# Designing a minibinder for Pelagomonadales ribosomal protein S7

The target was ribosomal protein S7 from Pelagomonadales.

Target sequence: MVTKVSNKKLLELLTLSLTKKGNKHVAELIVSDLFLVLRKQYKVFPYTTLHQAVDKVKPLTGFRNVKLRGSSYKIPFFLEEDQQLKMALSWLVSSAKKSKSKISTSLAKELIQASTGQGDLIKKRNEIHKYANQNKVFAHYRWF

Starting binder: SKEDELEDKVDEILEIIMDILIDIAEAKAKARGEKATKKEYKEIMKLEKKMKKDLYKIVEEIVNQ

The predicted pose of the binder on its target:
């Protein structure tokens, strides 16, 4: 695995994804609890697990709606690394919030599943890439 | 950056130290016939936070000399 982003950057993005109404303090407490769950319950290295999970979840492509002769098409395009990271973290946090469990516990479970290549978010990423591949002929229009 | 690379290495070292400290706390609790307490885990996390802050400061000072 090639780690292109620093732990500091990844932690900042994770904290931002967990921040509500600018209350960074609460998000930092959630991250601290998350790291403890990963260390205590799952016996894994938190930064390593976070990098692995994000690398496997992050999509390479996004989509843009383009009108072409009165019809609307979803045109695939490659995402920049920051966009890929932000999207992956947003998906992980959103999926964790759907559980009735404490957010730190739910997010730890999501990270473990994703880091091993399992879970609905890996399936979601694969479906996005499959759609992008099927529609790559339209990719020429995203630069116009 | 060089600072970011060195800080990531500090994080790698601290992950190993934390694994050891948690294992020790759990082994000592097991010897008592108990589970490690919430207070014990919090003290270990507090120690990690202090070590991280100190080591990052040292890295920053060395890099910026």
């Amino acid at each position: 695995m090639v780690t292109k982003v620093s732990n500091k950057k990844l932690l900042e993005l994770l904290t931002l994804s967990l921040t509500k109404k600018g209350n960074k303090h609460v998000a930092e407490l959630i991250v601290s609890d998350l790291f403890l769950v990963l260390r205590k319950q799952y016996k894994v290295f938190p930064y390593t697990t976070l990098h692995q999970a994000v690398d496997k979840v992050k999509p390479l492509t996004g989509f843009r709606n383009v009108k072409l002769r009165g019809s609307s098409y979803k045109i695939p395009f490659f995402l920049e690394e920051d966009q890929q990271l932000k999207m992956a973290l947003s998906w992980l946090v959103s999926s964790a919030k759907k559980s009735k469990s404490k957010i730190s516990t739910s997010l730890a479970k999501e990270l473990i599943q994703a880091s091993t290549g399992q879970g609905d978010l890996i399936k979601k990423r694969n479906e996005i890439h499959k759609y992008a591949n099927q529609n790559k002929v339209f990719a020429h229009y995203r630069w116009f | 950056s060089k600072e970011d690379e060195l800080e990531d290495k500090v994080d790698e070292i601290l992950e190993i130290i934390m694994d050891i400290l948690i294992d020790i706390a759990e082994a000592k609790a097991k010897a008592r016939g108990e589970k490690a307490t919430k207070k014990e885990y919090k003290e270990i996390m507090k120690l990690e936070k202090k070590m991280k802050k100190d080591l990052y400061k040292i890295v920053e000072e060395i890099v910026n000399q």

All structures and binding effects here are model predictions, and experiments might show something different.

## Glu15 to Arg

This substitution was predicted to destabilize the complex greatly. The binder's Glu15, in its first helix, had rested against target Phe45, Pro46 and Tyr47 and hydrogen-bonded to the Tyr47 backbone. Arginine cannot accept such a bond and reverses the charge, which may explain why no reliable binding mode emerged.

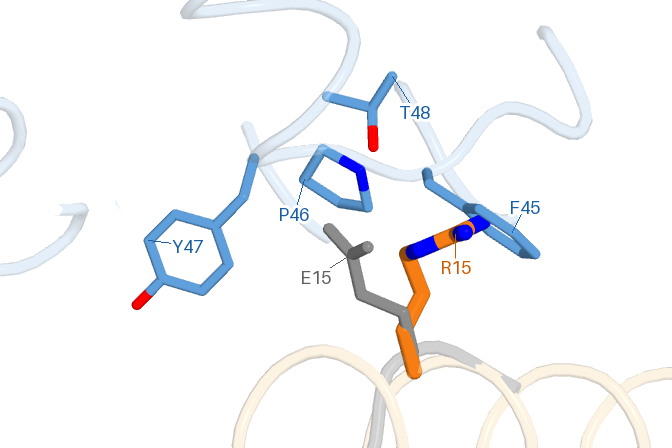
Glu15 to Arg, laid onto the earlier pose near target Phe45, Pro46, Tyr47 and Thr48, with the old side chain gray, the new one orange and target residues blue. Throughout, dashed lines are the polar contacts of just the one model drawn; some don't hold up in repeat predictions, and the text doesn't count them.

## Met18 to Asp and Met45 to Ile

The predicted effect was strongly negative. Binder Met18 had touched target Arg39, while Met45, in the second helix, lay against target Leu36. The variant could not be placed with confidence. Both replacements have less reach than methionine, but their effects could not be separated.

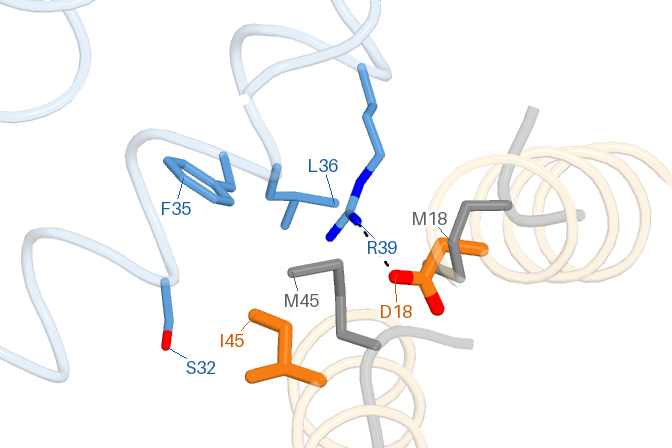
Met18 to Asp and Met45 to Ile, with target Ser32, Phe35, Leu36 and Arg39.

## Asp11 to Asn and Tyr41 to His

A large predicted loss followed, leaving the binder's position uncertain. Its Asp11 had hydrogen-bonded to target Asn7 and touched Tyr47, and its Tyr41 had covered target Leu36 and Lys40. Removing a negative charge or shrinking the ring could each have been costly.

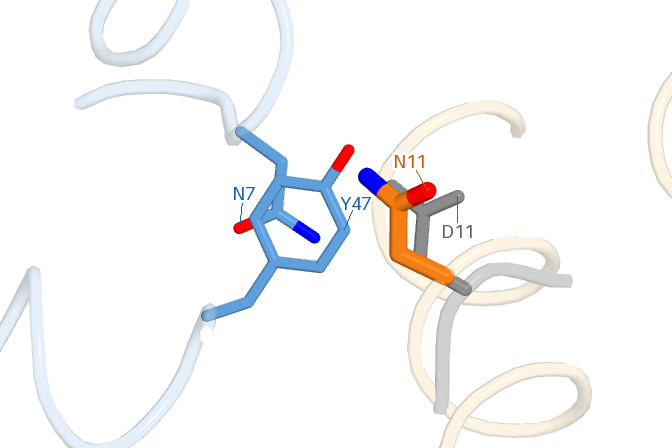
Asp11 to Asn, laid onto the earlier pose beside target Asn7 and Tyr47.

## Glu15 to Val and Met18 to Phe

This pair was predicted to destabilize the complex severely, and no dependable structure resulted. Valine cannot make Glu15's side-chain hydrogen bond, and a rigid ring may fit against target Arg39 less easily than a flexible methionine.

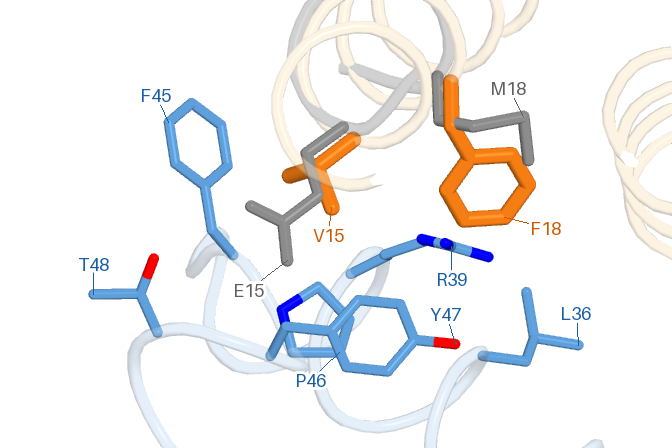
Glu15 to Val and Met18 to Phe, laid onto the earlier pose near target Leu36, Arg39, Phe45 and Tyr47.

## Glu48 to Lys

Reversing this charge produced a large predicted loss. In the binder's second helix, Glu48 had formed a salt bridge with target Arg39, whereas lysine only grazed target Phe35. Binder Glu15 and Asp19 paired with Arg39 instead, but Glu15 lost its hold on target Phe45 and the Tyr47 backbone. The original pairing probably helped organize the surrounding interface.

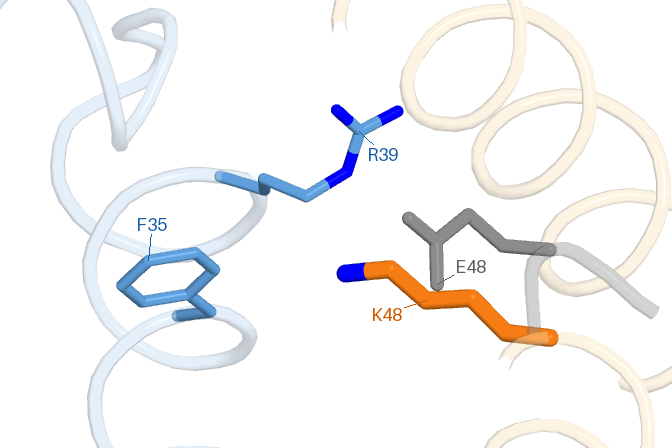
Glu48 to Lys, with target Phe35 and Arg39.

## Ile22 to Tyr and Met45 to Arg

The predicted effect was sharply negative, with no trustworthy placement of the binder. Its Ile22 had leaned on target Arg39, and its Met45 on Leu36. The new arginine may have been repelled by this positively charged face, although the bulkier tyrosine could also have contributed.

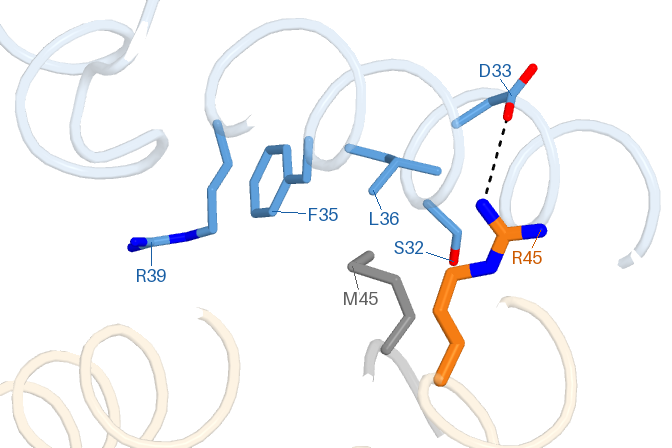
Met45 to Arg, with target Ser32, Asp33, Phe35, Leu36 and Arg39.

## Ile22 to Phe and Met45 to Glu

This variant was predicted to destabilize the complex. Binder Phe22 reached target Leu36 as well as Arg39, and Glu45 kept contact with Leu36, putting a charge against a hydrophobic side chain. Elsewhere, binder Glu15 lost its bond to the target's Tyr47 backbone, and binder Asp23 its salt bridge with target Lys43. The starting design remained the running best.

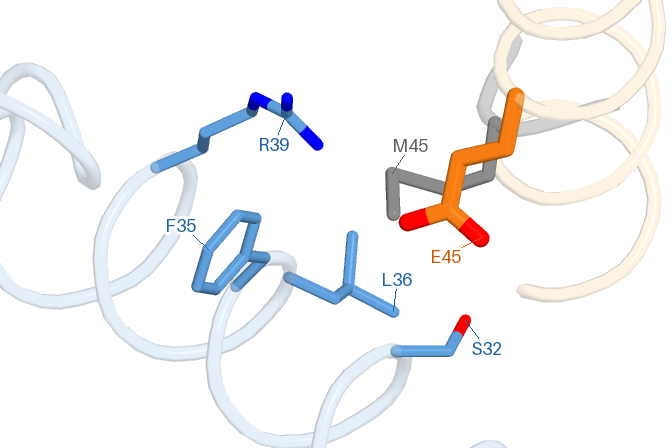
Met45 to Glu, with target Ser32, Phe35, Leu36 and Arg39.

## Glu15 to Ser and Ile22 to Trp

Together these brought a steep predicted loss and left the binding mode unresolved. Serine is probably too short to reach the target backbone as Glu15 did, while tryptophan may have crowded target Arg39.

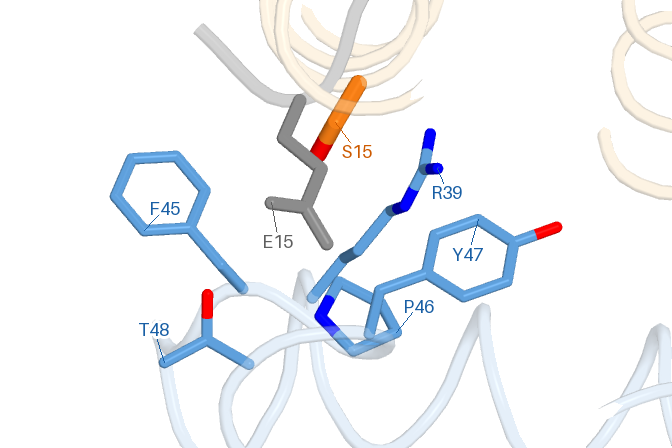
Glu15 to Ser, with target Arg39, Phe45, Pro46, Tyr47 and Thr48.

## Glu3 to Ile and Ala36 to Pro

The pair gave a predicted gain and became the running best. Neither binder position touched the target consistently, before or after, so contacts do not explain the result. Position 3 lies early in the first helix and position 36 in the connecting loop, which proline might stiffen.

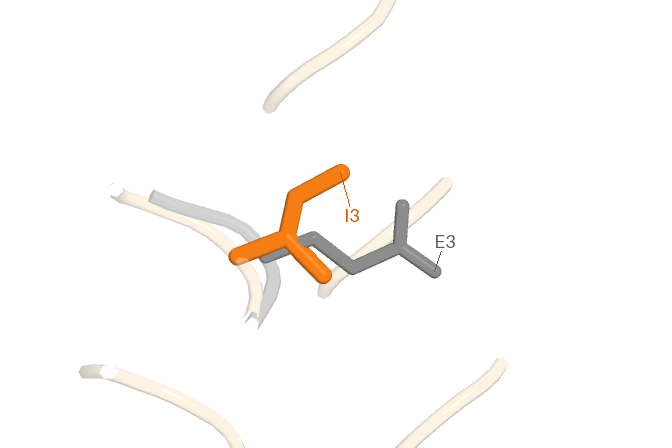
Glu3 to Ile, with no target residue close enough to be drawn.

## Glu15 to Tyr and Ile16 to Phe

Against the new running best, the predicted effect was strongly negative. Both binder residues had contacted target Phe45. Adjacent rings might have overfilled that space while giving up the glutamate's hydrogen bonding, but the modelled arrangement was too uncertain to tell.

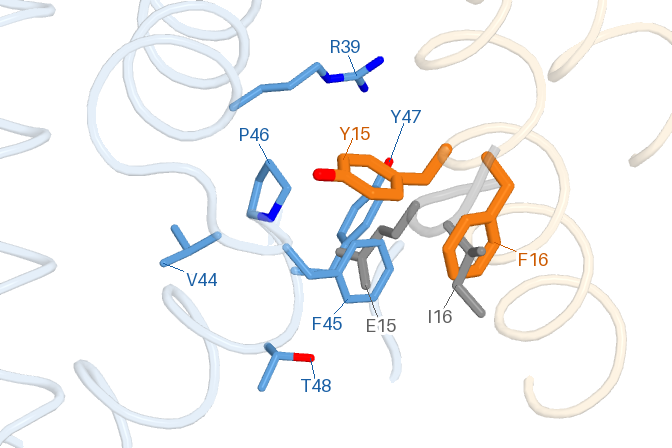
Glu15 to Tyr and Ile16 to Phe, with target Arg39, Val44, Phe45, Pro46, Tyr47 and Thr48.

## Ile22 to Phe

On its own, this substitution was predicted to stabilize the complex, and it was carried forward. Where isoleucine had touched only target Arg39, the ring spread across Leu36, Arg39 and Lys40, and binder Met45 gained contact with target Phe35. Arginine and lysine have long hydrocarbon stems that can suit an aromatic neighbor.

This suggests that Glu45 caused the earlier loss with Phe22, although that variant also lacked Ile3 and Pro36.

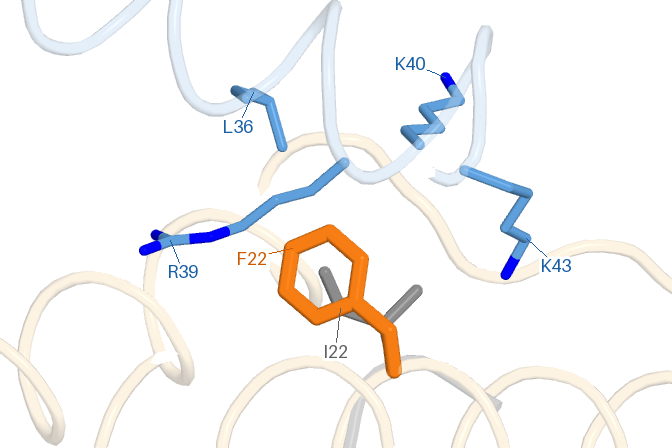
Ile22 to Phe, with target Leu36, Arg39, Lys40 and Lys43.

## Asp19 to Tyr and Asp23 to Arg

The predicted effect was positive, and both substitutions joined the running best. Binder Asp19 had touched target Phe45, while tyrosine covered Lys43 too. Binder Arg23 gave up the aspartate's salt bridge with Lys43, but lay along that residue and hydrogen-bonded to the target's Arg39 backbone.

Binder Glu26 also lost its salt bridge with Lys43, while Glu15 gained a bond to the target's Thr48 backbone. The added packing and hydrogen bonds apparently outweighed the less favorable charges, though neither substitution was tested alone.

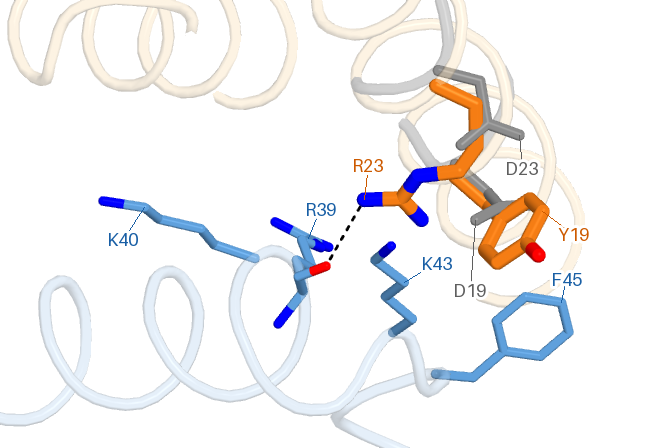
Asp19 to Tyr and Asp23 to Arg, with target Arg39, Lys40, Lys43 and Phe45.

## Phe22 to Leu and Lys52 to Leu

These substitutions were predicted to destabilize the complex substantially. Binder Leu22 kept contact with target Arg39 but no longer reached Leu36 or Lys40. In the second helix, replacing Lys52 removed a hydrogen bond to target Tyr47 and left no lasting contact. Either change could account for the loss.

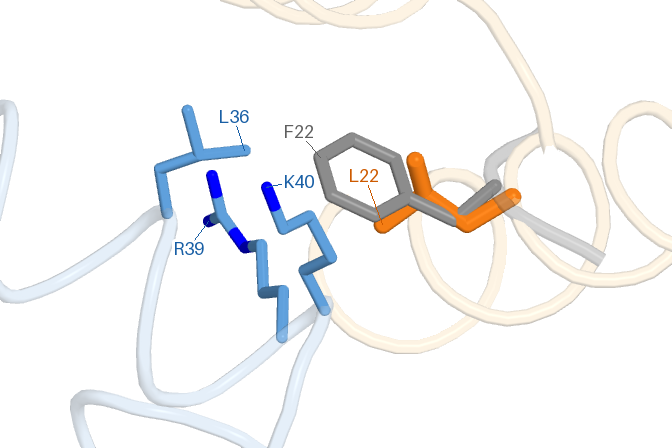
Phe22 to Leu, with target Leu36, Arg39 and Lys40.

## Phe22 to Trp and Glu48 to Ile

The outcome was a large predicted loss, without a credible bound structure. Isoleucine cannot form Glu48's salt bridge with target Arg39, and tryptophan may be too large for the space phenylalanine filled.

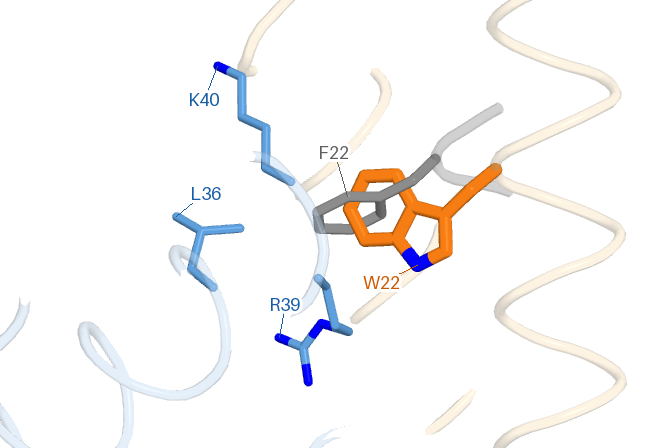
Phe22 to Trp, with target Leu36, Arg39 and Lys40.

## Ile44 to Leu and Met45 to Gln

The predicted effect was essentially neutral, so the running best stayed unchanged. Binder position 44 made no persistent target contact with either side chain. Met45 had nestled against target Phe35, Leu36 and Arg39. Glutamine kept the Leu36 contact and hydrogen-bonded to the Arg39 side chain and the backbones of Ser32 and Leu36, plausibly offsetting the lost packing.

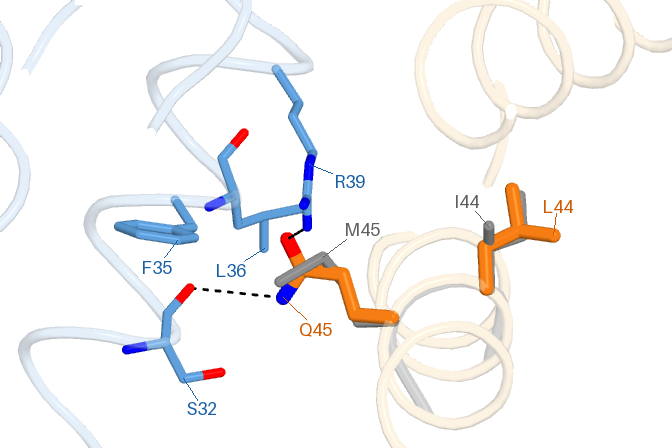
Ile44 to Leu and Met45 to Gln, with target Ser32, Phe35, Leu36 and Arg39.

## Glu15 to Tyr

Alone, this substitution led to a large predicted loss. Binder Glu15 had hydrogen-bonded to the target's Tyr47 backbone and to both the backbone and side chain of Thr48. The variant adopted a different pose, with Tyr15 bonding to target Thr61 and touching Phe78, His129, Ala132 and Asn133. That shift suggests the glutamate helped anchor the binder at its original site.

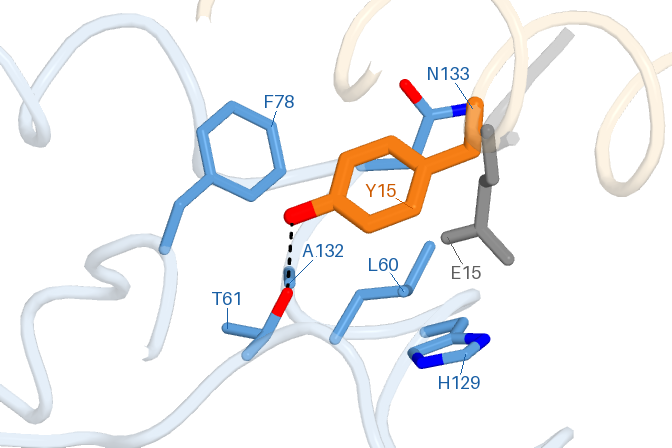
Glu15 to Tyr, with the old binder laid onto the new pose near target Leu60, Thr61, Phe78, His129, Ala132 and Asn133.

## The resulting design

The overall best carried Glu3 to Ile, Asp19 to Tyr, Ile22 to Phe, Asp23 to Arg and Ala36 to Pro. It showed a large predicted gain over the start, with a confidently modelled interface.

Final binder: SKIDELEDKVDEILEIIMYILFRIAEAKAKARGEKPTKKEYKEIMKLEKKMKKDLYKIVEEIVNQ

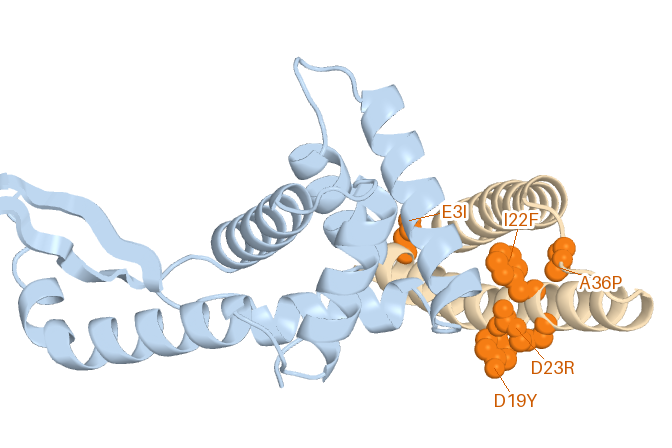
The final complex, with the target pale blue, the binder pale orange and side chains that differ from the start as orange spheres.

## What this target wants

The predictions favor glutamate at binder position 15, bonding to target Tyr47 and Thr48, and at position 48, pairing with target Arg39. Every variant that replaced either brought a large predicted loss, so both are best preserved.

At binder position 22, they favor phenylalanine across target Leu36, Arg39 and Lys40. Leucine, tyrosine and tryptophan fared poorly, though always alongside another substitution. Binder Tyr19 and Arg23 were favored together around target Lys43, as were Ile3 and Pro36 away from the interface.

Binder position 45 appears to suit a long, uncharged side chain, either methionine or glutamine. With less certainty, the predictions favor keeping binder Asp11, Ile16, Met18, Tyr41 and Lys52, which were changed only in pairs. They argue against positive charges at binder positions 15 and 48, and against trading the anchoring glutamates for hydrophobic bulk.